Interviewer: A tryptophan on a loop stands out at this site on the target, a carbohydrate-binding domain-containing protein from Halobacteria. The binder is an 86-residue minibinder.

The target: MKTTAVRRVSDPVPLGGDTTGTTWDRSEPVEIDQFLWTTPEDRPGTKVRALYDENALYLHYEVADRHSYATTTTLNGSVWEDSCVEFFASLRSGVCEGYVNFEINCIGTYHLGYGPDRVNRTVVEPKTAEAIRVQTSIDGPTKRPQTDDNEWWVAAELPFDALSELSGIEVSPSPGTRWRGNFYRLRSRPEPLYAAWNPVDAPEPDFHRPSGFGELRFR

The starting binder: SSSSSSSGSGSSAEEQRRRRIRELRFYIRELRRLLRKVIAEIEAYLNSGGSSDGSAREDYLANLEQRRIWIALIRKARAQLRALLQ

Predicted starting complex, target first:
Amino acid sequence: MKTTAVRRVSDPVPLGGDTTGTTWDRSEPVEIDQFLWTTPEDRPGTKVRALYDENALYLHYEVADRHSYATTTTLNGSVWEDSCVEFFASLRSGVCEGYVNFEINCIGTYHLGYGPDRVNRTVVEPKTAEAIRVQTSIDGPTKRPQTDDNEWWVAAELPFDALSELSGIEVSPSPGTRWRGNFYRLRSRPEPLYAAWNPVDAPEPDFHRPSGFGELRFR
Amino acid sequence: SSSSSSSGSGSSAEEQRRRRIRELRFYIRELRRLLRKVIAEIEAYLNSGGSSDGSAREDYLANLEQRRIWIALIRKARAQLRALLQ
Repeated sequence: MKTTAVRRVSDPVPLGGDTTGTTWDRSEPVEIDQFLWTTPEDRPGTKVRALYDENALYLHYEVADRHSYATTTTLNGSVWEDSCVEFFASLRSGVCEGYVNFEINCIGTYHLGYGPDRVNRTVVEPKTAEAIRVQTSIDGPTKRPQTDDNEWWVAAELPFDALSELSGIEVSPSPGTRWRGNFYRLRSRPEPLYAAWNPVDAPEPDFHRPSGFGELRFR
Repeated sequence: SSSSSSSGSGSSAEEQRRRRIRELRFYIRELRRLLRKVIAEIEAYLNSGGSSDGSAREDYLANLEQRRIWIALIRKARAQLRALLQ
């Protein structure tokens, strides 16, 4: 089981591509490097950074992949059909009955749900979603490899109040809080690819496996 | 094998082979699903008579190339699977 620190910050967290020389320097980067279930010829890496303050969790994904594809533009749409990064987590320490799935395609469309398993889930309501901020390097739908860049990025601000409203749990992590969670990367074009921070031991693709979650340690 | 035992904590060669077979079967199944979707998009474009919209035409040409790629990947994955089943 891999673990990572999520450090508390008081300076503004920029939602942009460049992390060097910013508040993101306080983060402990991790790699989405466990490739699962398929056999793509390439193994593009993804670096993840996480920080928090009293109001929100902040996530940054840097995807070293020139191949990007996304056509989903509707909140809670089928973003997993696109080039996508993901964060799954239980929202409290100890025994967990439910987890969020925050899935963001390369153009910033996202799906955010909560529930105990793949089938029994609710999704964030549009009014609650208004408080969530997502920025990406790619502005709109894309169906072709980019020739000028070898990477794309996603940065997100995920307010704890939004998570509380979605889950019905009071979400207010503080130093010492531990969440069970994982980070994922997937892509359908040109070749299907599935990758995880902590490996998932499943006979067929299924990221809804809390037993494979690592641990986020809030500091 | 129904009675295999592991030495230490590692996977056996037979477990690795079985895992690889399952992975290839899934990969082929997923590629076929994606292929069916892109074929449907290609057919929808052709059936609509959509030759005048430059963006729609560019998407169509990209889908033709993607169809070719997925057909080739399916053939390669089937050959790999066949080799493992021998």

What kind of evidence do we have?

Designer: Every structure and every shift in binding is computed, and none is measured. Two binder helices face the target, and each variant is compared with its parent, the best design so far.

Interviewer: Tell me plainly, does N63D help or harm binding?

Designer: It is predicted to help. On the binder's second helix, N63 hydrogen-bonds to target R189. Aspartate is similar in size but negative, and forms salt bridges with both R189 and target K143, which probably explains the gain. N63D carries forward.

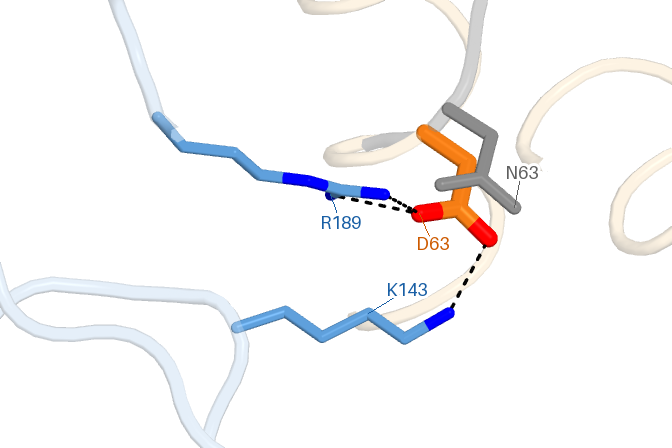
N63D beside target K143 and R189, with the old side chain gray, the new one orange and target residues blue. Each close-up shows one of several predicted models, with close polar atoms joined by dashes; the text goes by what most predictions agree on, which may be fewer bonds.

Interviewer: Does K37I weaken or strengthen the association?

Designer: It weakens it, in the prediction. K37, on the first helix, forms a salt bridge with target E81. Isoleucine has no charge and finds no steady partner, and a new contact between binder I69 and target P190 apparently cannot compensate.

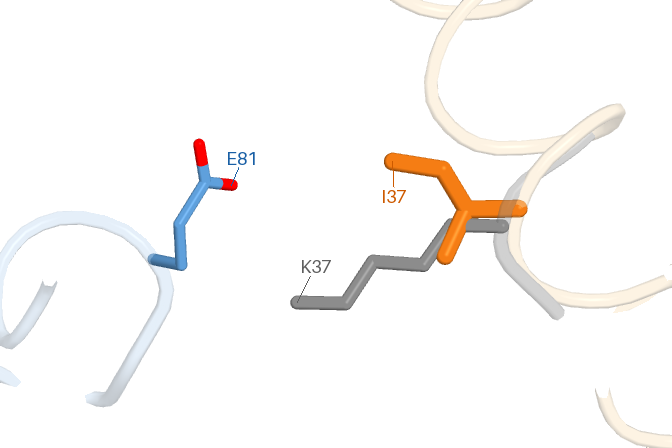
K37I with target E81.

Interviewer: Is L73K likely to be harmful?

Designer: No, likely neutral. Leucine on the second helix rests against target E191. Lysine keeps that contact and adds salt bridges to target E41 and E191, while binder Y27 loses touch with target P192. Exposed charges give up water to pair, so they may gain little. The parent stays.

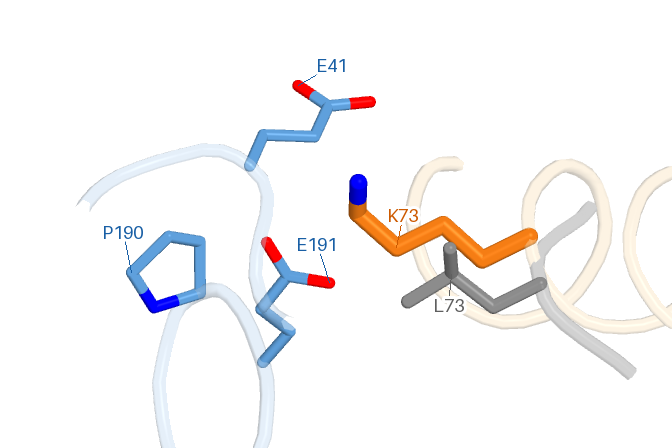
L73K with target E41, P190 and E191.

Interviewer: Is D59W an improvement over the parent?

Designer: No, it is predicted to be on par. D59, on the second helix, lies against target K143. Tryptophan also reaches target T71 and P141, but the wider contact brings no evident benefit.

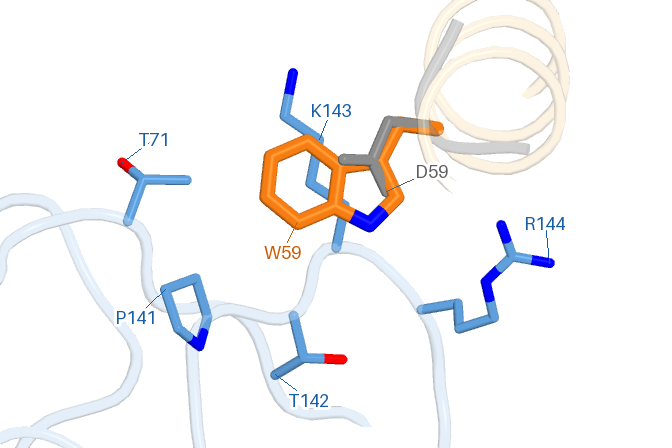
D59W with target T71, P141, T142, K143 and R144.

Interviewer: Is binding enhanced by F26I?

Designer: Yes, modelled binding is enhanced. On the first helix, phenylalanine touches target Y194, E204 and P205. Isoleucine keeps P205 and meets target W37 instead of the other two. Binder E23 and E30 also gain hydrogen bonds to target T39 and Y194, so the smaller side chain may let the helix settle better. F26I joins the parent.

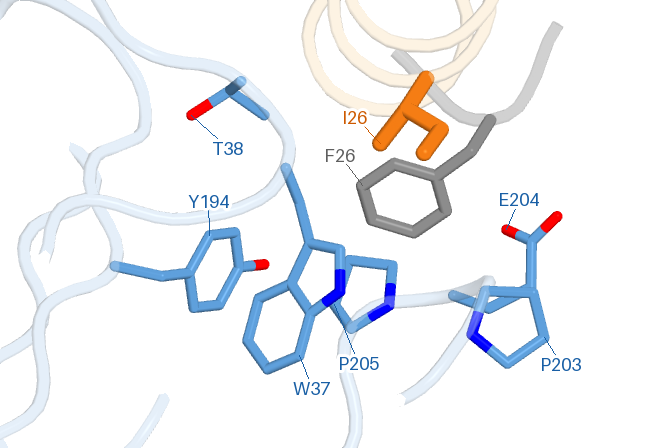
F26I with target W37, T38, Y194, P203, E204 and P205.

Interviewer: Classify D59E, D63N and Q66H together: affinity-enhancing, affinity-reducing or neutral?

Designer: Strongly affinity-reducing, as computed. All three are on the second helix. E59 gains a salt bridge to target K143, but N63 loses those to K143 and R189. H66 hydrogen-bonds to R189, giving up glutamine's bond to the target's P190 backbone. The binder's own E41 also loses its bridge to R189. Undoing N63D probably contributes, though the blame cannot be divided.

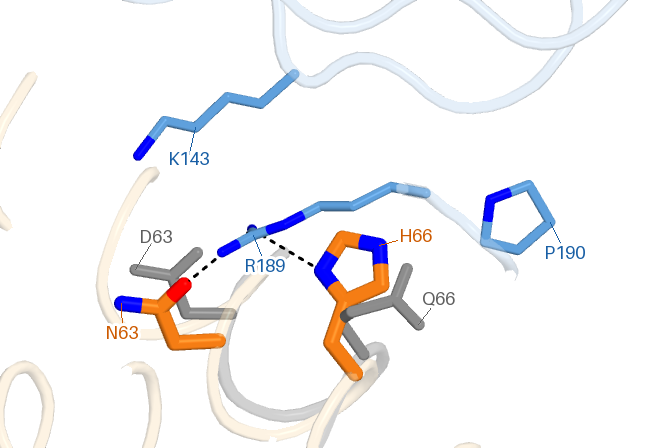
Q66H and D63N with target K143, R189 and P190.

Interviewer: Does R29K help or harm?

Designer: Neither, really, by the prediction. Arginine and lysine both reach from the first helix to form a salt bridge with target E204. The parent keeps arginine.

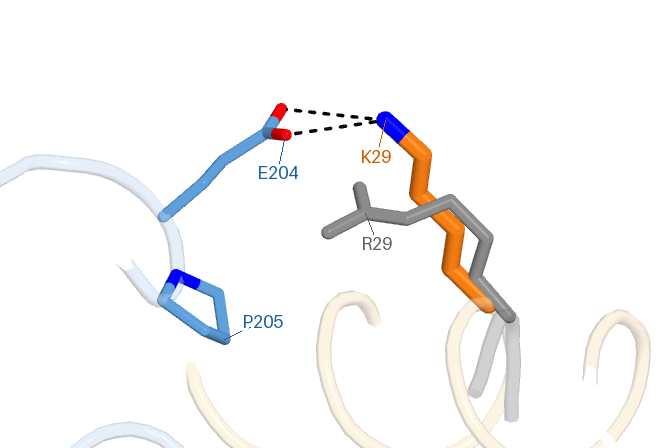
R29K with target E204 and P205.

Interviewer: Does K76W strengthen the association or weaken it?

Designer: It is expected to do neither. K76, on the second helix, pairs with target E41, while tryptophan makes no lasting contact. That bridge may be dispensable, or offset by a new one between binder E58 and target R144.

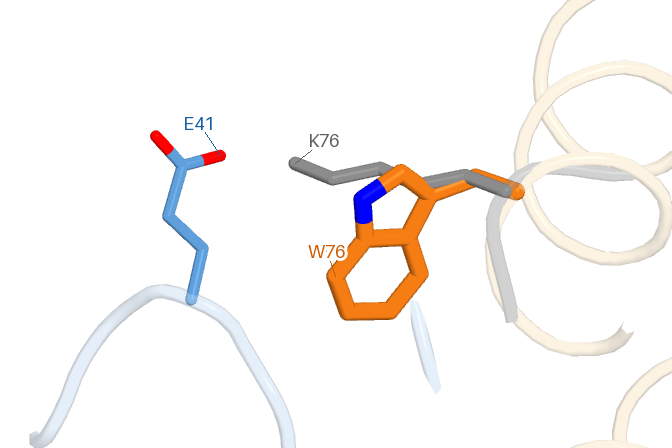
K76W with target E41.

Interviewer: Is E30Q likely to hurt binding?

Designer: Yes, likely harmful. Like glutamate, glutamine at this first-helix position touches target P192 and hydrogen-bonds to Y194, and it adds P205. Binder E23 loses its bond to target T39. A charged acceptor may hold the tyrosine hydroxyl better, but the contacts alone don't settle it.

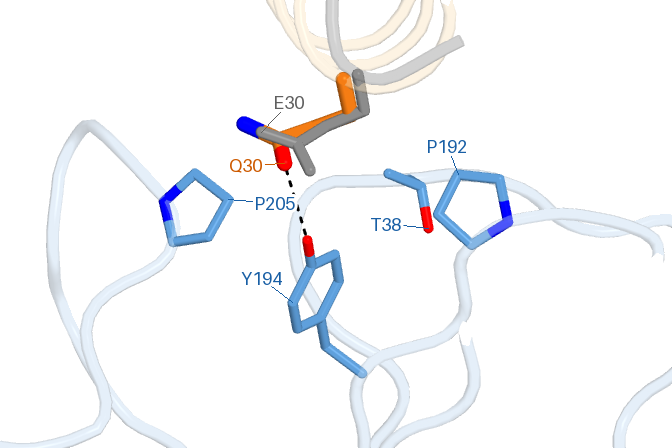
E30Q with target T38, P192, Y194 and P205.

Interviewer: Do E23S, E41A and D63E together improve on the parent?

Designer: No, they are a predicted step backward. S23 bonds to the target's W37 backbone but gives up glutamate's packing against W37 and T39 and its bond to T39. On the same first helix, A41 loses salt bridges to target K143 and R189, while the longer E63 bridges only R189. Reduced pairing with those two is a plausible cause, but no change is isolated.

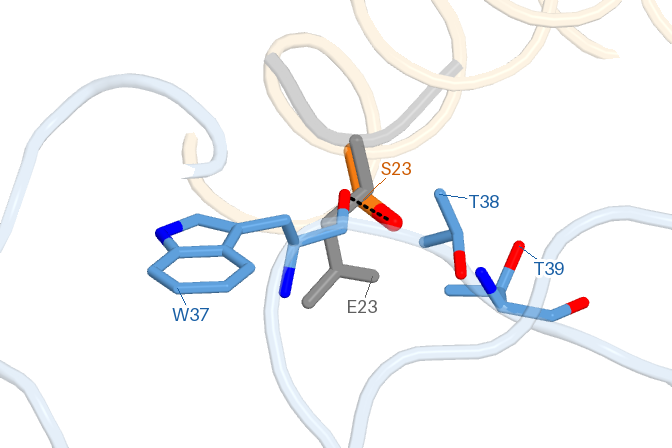
E23S with target W37, T38 and T39.

Interviewer: Does D63K enhance binding?

Designer: No, predicted binding is greatly diminished. Lysine puts a positive charge near target K143 and R189 and holds neither. Both aspartate bridges vanish, as do both from binder E41, which suggests that repulsion disturbs the whole cluster.

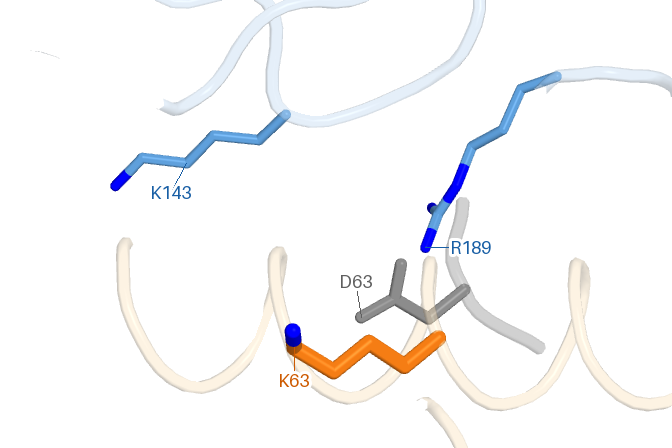
D63K with target K143 and R189.

Interviewer: How would you classify V38Y?

Designer: As affinity-reducing, in the model. Valine on the first helix only grazes target R189, and tyrosine does no more. Binder D59 gains a bridge to target R144, but binder E41 loses its bridge to R189, perhaps because the ring crowds that region.

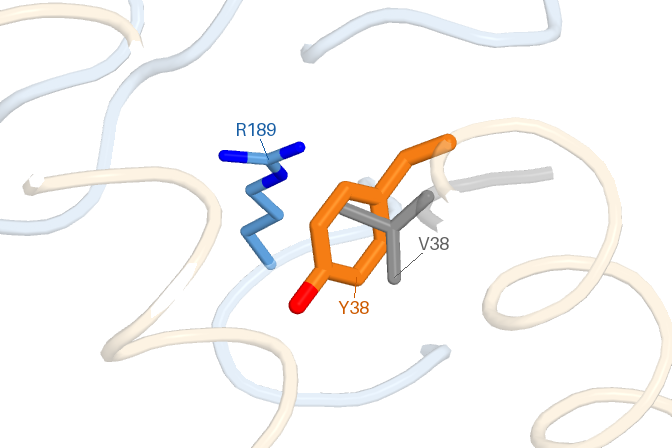
V38Y with target R189.

Interviewer: Do R20Y, W70Y and L73K together help or harm?

Designer: They are predicted to help. On the first helix, Y20 settles against target T39, which arginine hardly reaches. Binder Y27 also gains T39, while E23 lets go of it. On the second helix, Y70 trades tryptophan's contact with target R189 and bond to the P190 backbone for a bond to the S188 backbone. K73 again bridges target E41 and E191. L73K alone is neutral in an earlier parent, so the tyrosines may matter, but neither is tested separately. All three carry forward.

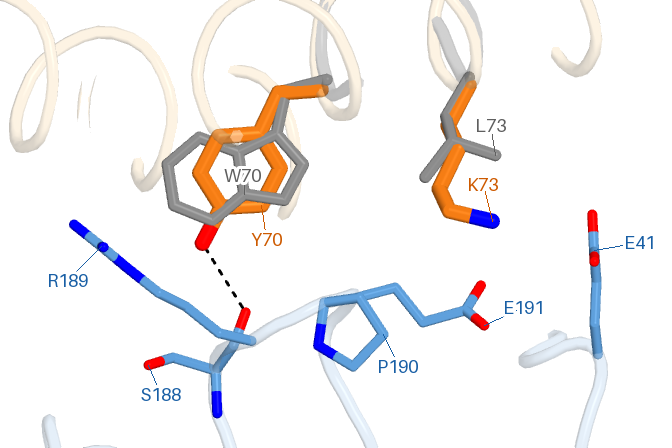
W70Y and L73K with target E41, S188, R189, P190 and E191.

Interviewer: Do I26P, R29Q and Q66I weaken or strengthen the association?

Designer: They weaken it sharply, as modelled. Proline only brushes target W37 and P205, where isoleucine packs, and may distort the first helix. Q29 drops the bridge to target E204. I66 still touches target R189 and P190 but cannot hydrogen-bond to that backbone. Their separate shares are unknown.

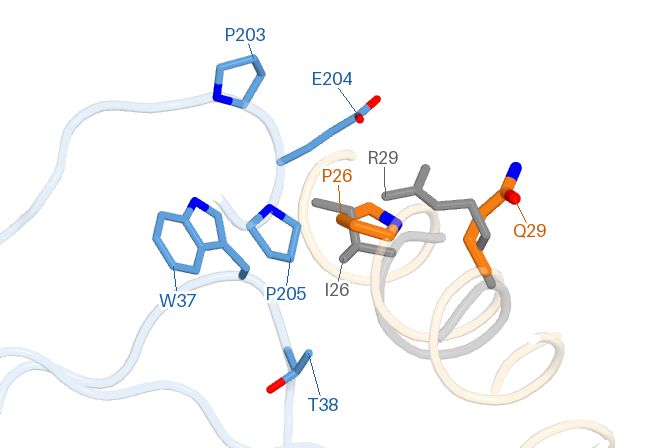
I26P and R29Q with target W37, T38, P203, E204 and P205.

Interviewer: Are Y27H, R29H and D59Q likely to be harmful together?

Designer: No, likely neutral. H27 keeps tyrosine's contacts with target T38, T39, E191 and P192, adding P40 and a bond to the T39 backbone. H29 loses the bridge to target E204, and Q59 touches K143 as aspartate does. These effects may be small or may cancel. The parent stays.

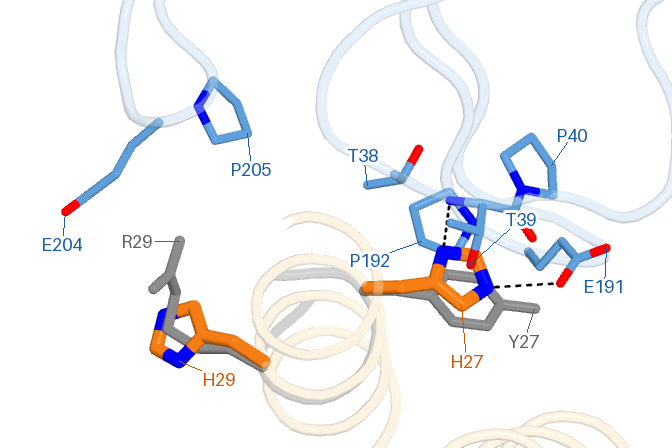
Y27H and R29H with target T38, T39, P40, E191, P192, E204 and P205.

Interviewer: Which design is best overall?

Designer: The one carrying R20Y, F26I, N63D, W70Y and L73K. It is predicted to bind far better than the start, with a confidently modelled interface.

Its sequence: SSSSSSSGSGSSAEEQRRRYIRELRIYIRELRRLLRKVIAEIEAYLNSGGSSDGSAREDYLADLEQRRIYIAKIRKARAQLRALLQ

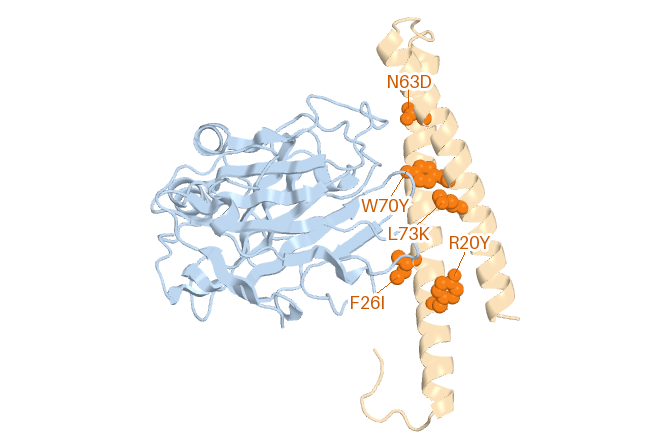
The final complex, with the target pale blue, the binder pale orange and side chains that differ from the start as orange spheres.

Interviewer: What does this target want from a binder?

Designer: Most clearly, the predictions favor negative charge facing target K143 and R189, supplied by binder D63 and E41. Along the first helix, they favor isoleucine over phenylalanine at 26 against target W37 and P205, glutamate at 30 for target Y194, and lysine at 37 for target E81. Binder Y27, L31 and L34 cover target P192.

The best design also uses Q66 and Y70 to bond to the target's backbone, Y20 against T39 and K73 toward E41 and E191, though none is shown to help alone. Binder positions 29, 59 and 76 tolerate the single changes tried.

The predictions argue against lysine at 63, a bulky ring at 38 and removing the charge at 30 or 37. Proline at 26 and losing glutamine at 66 are suspect, but appear only alongside other changes.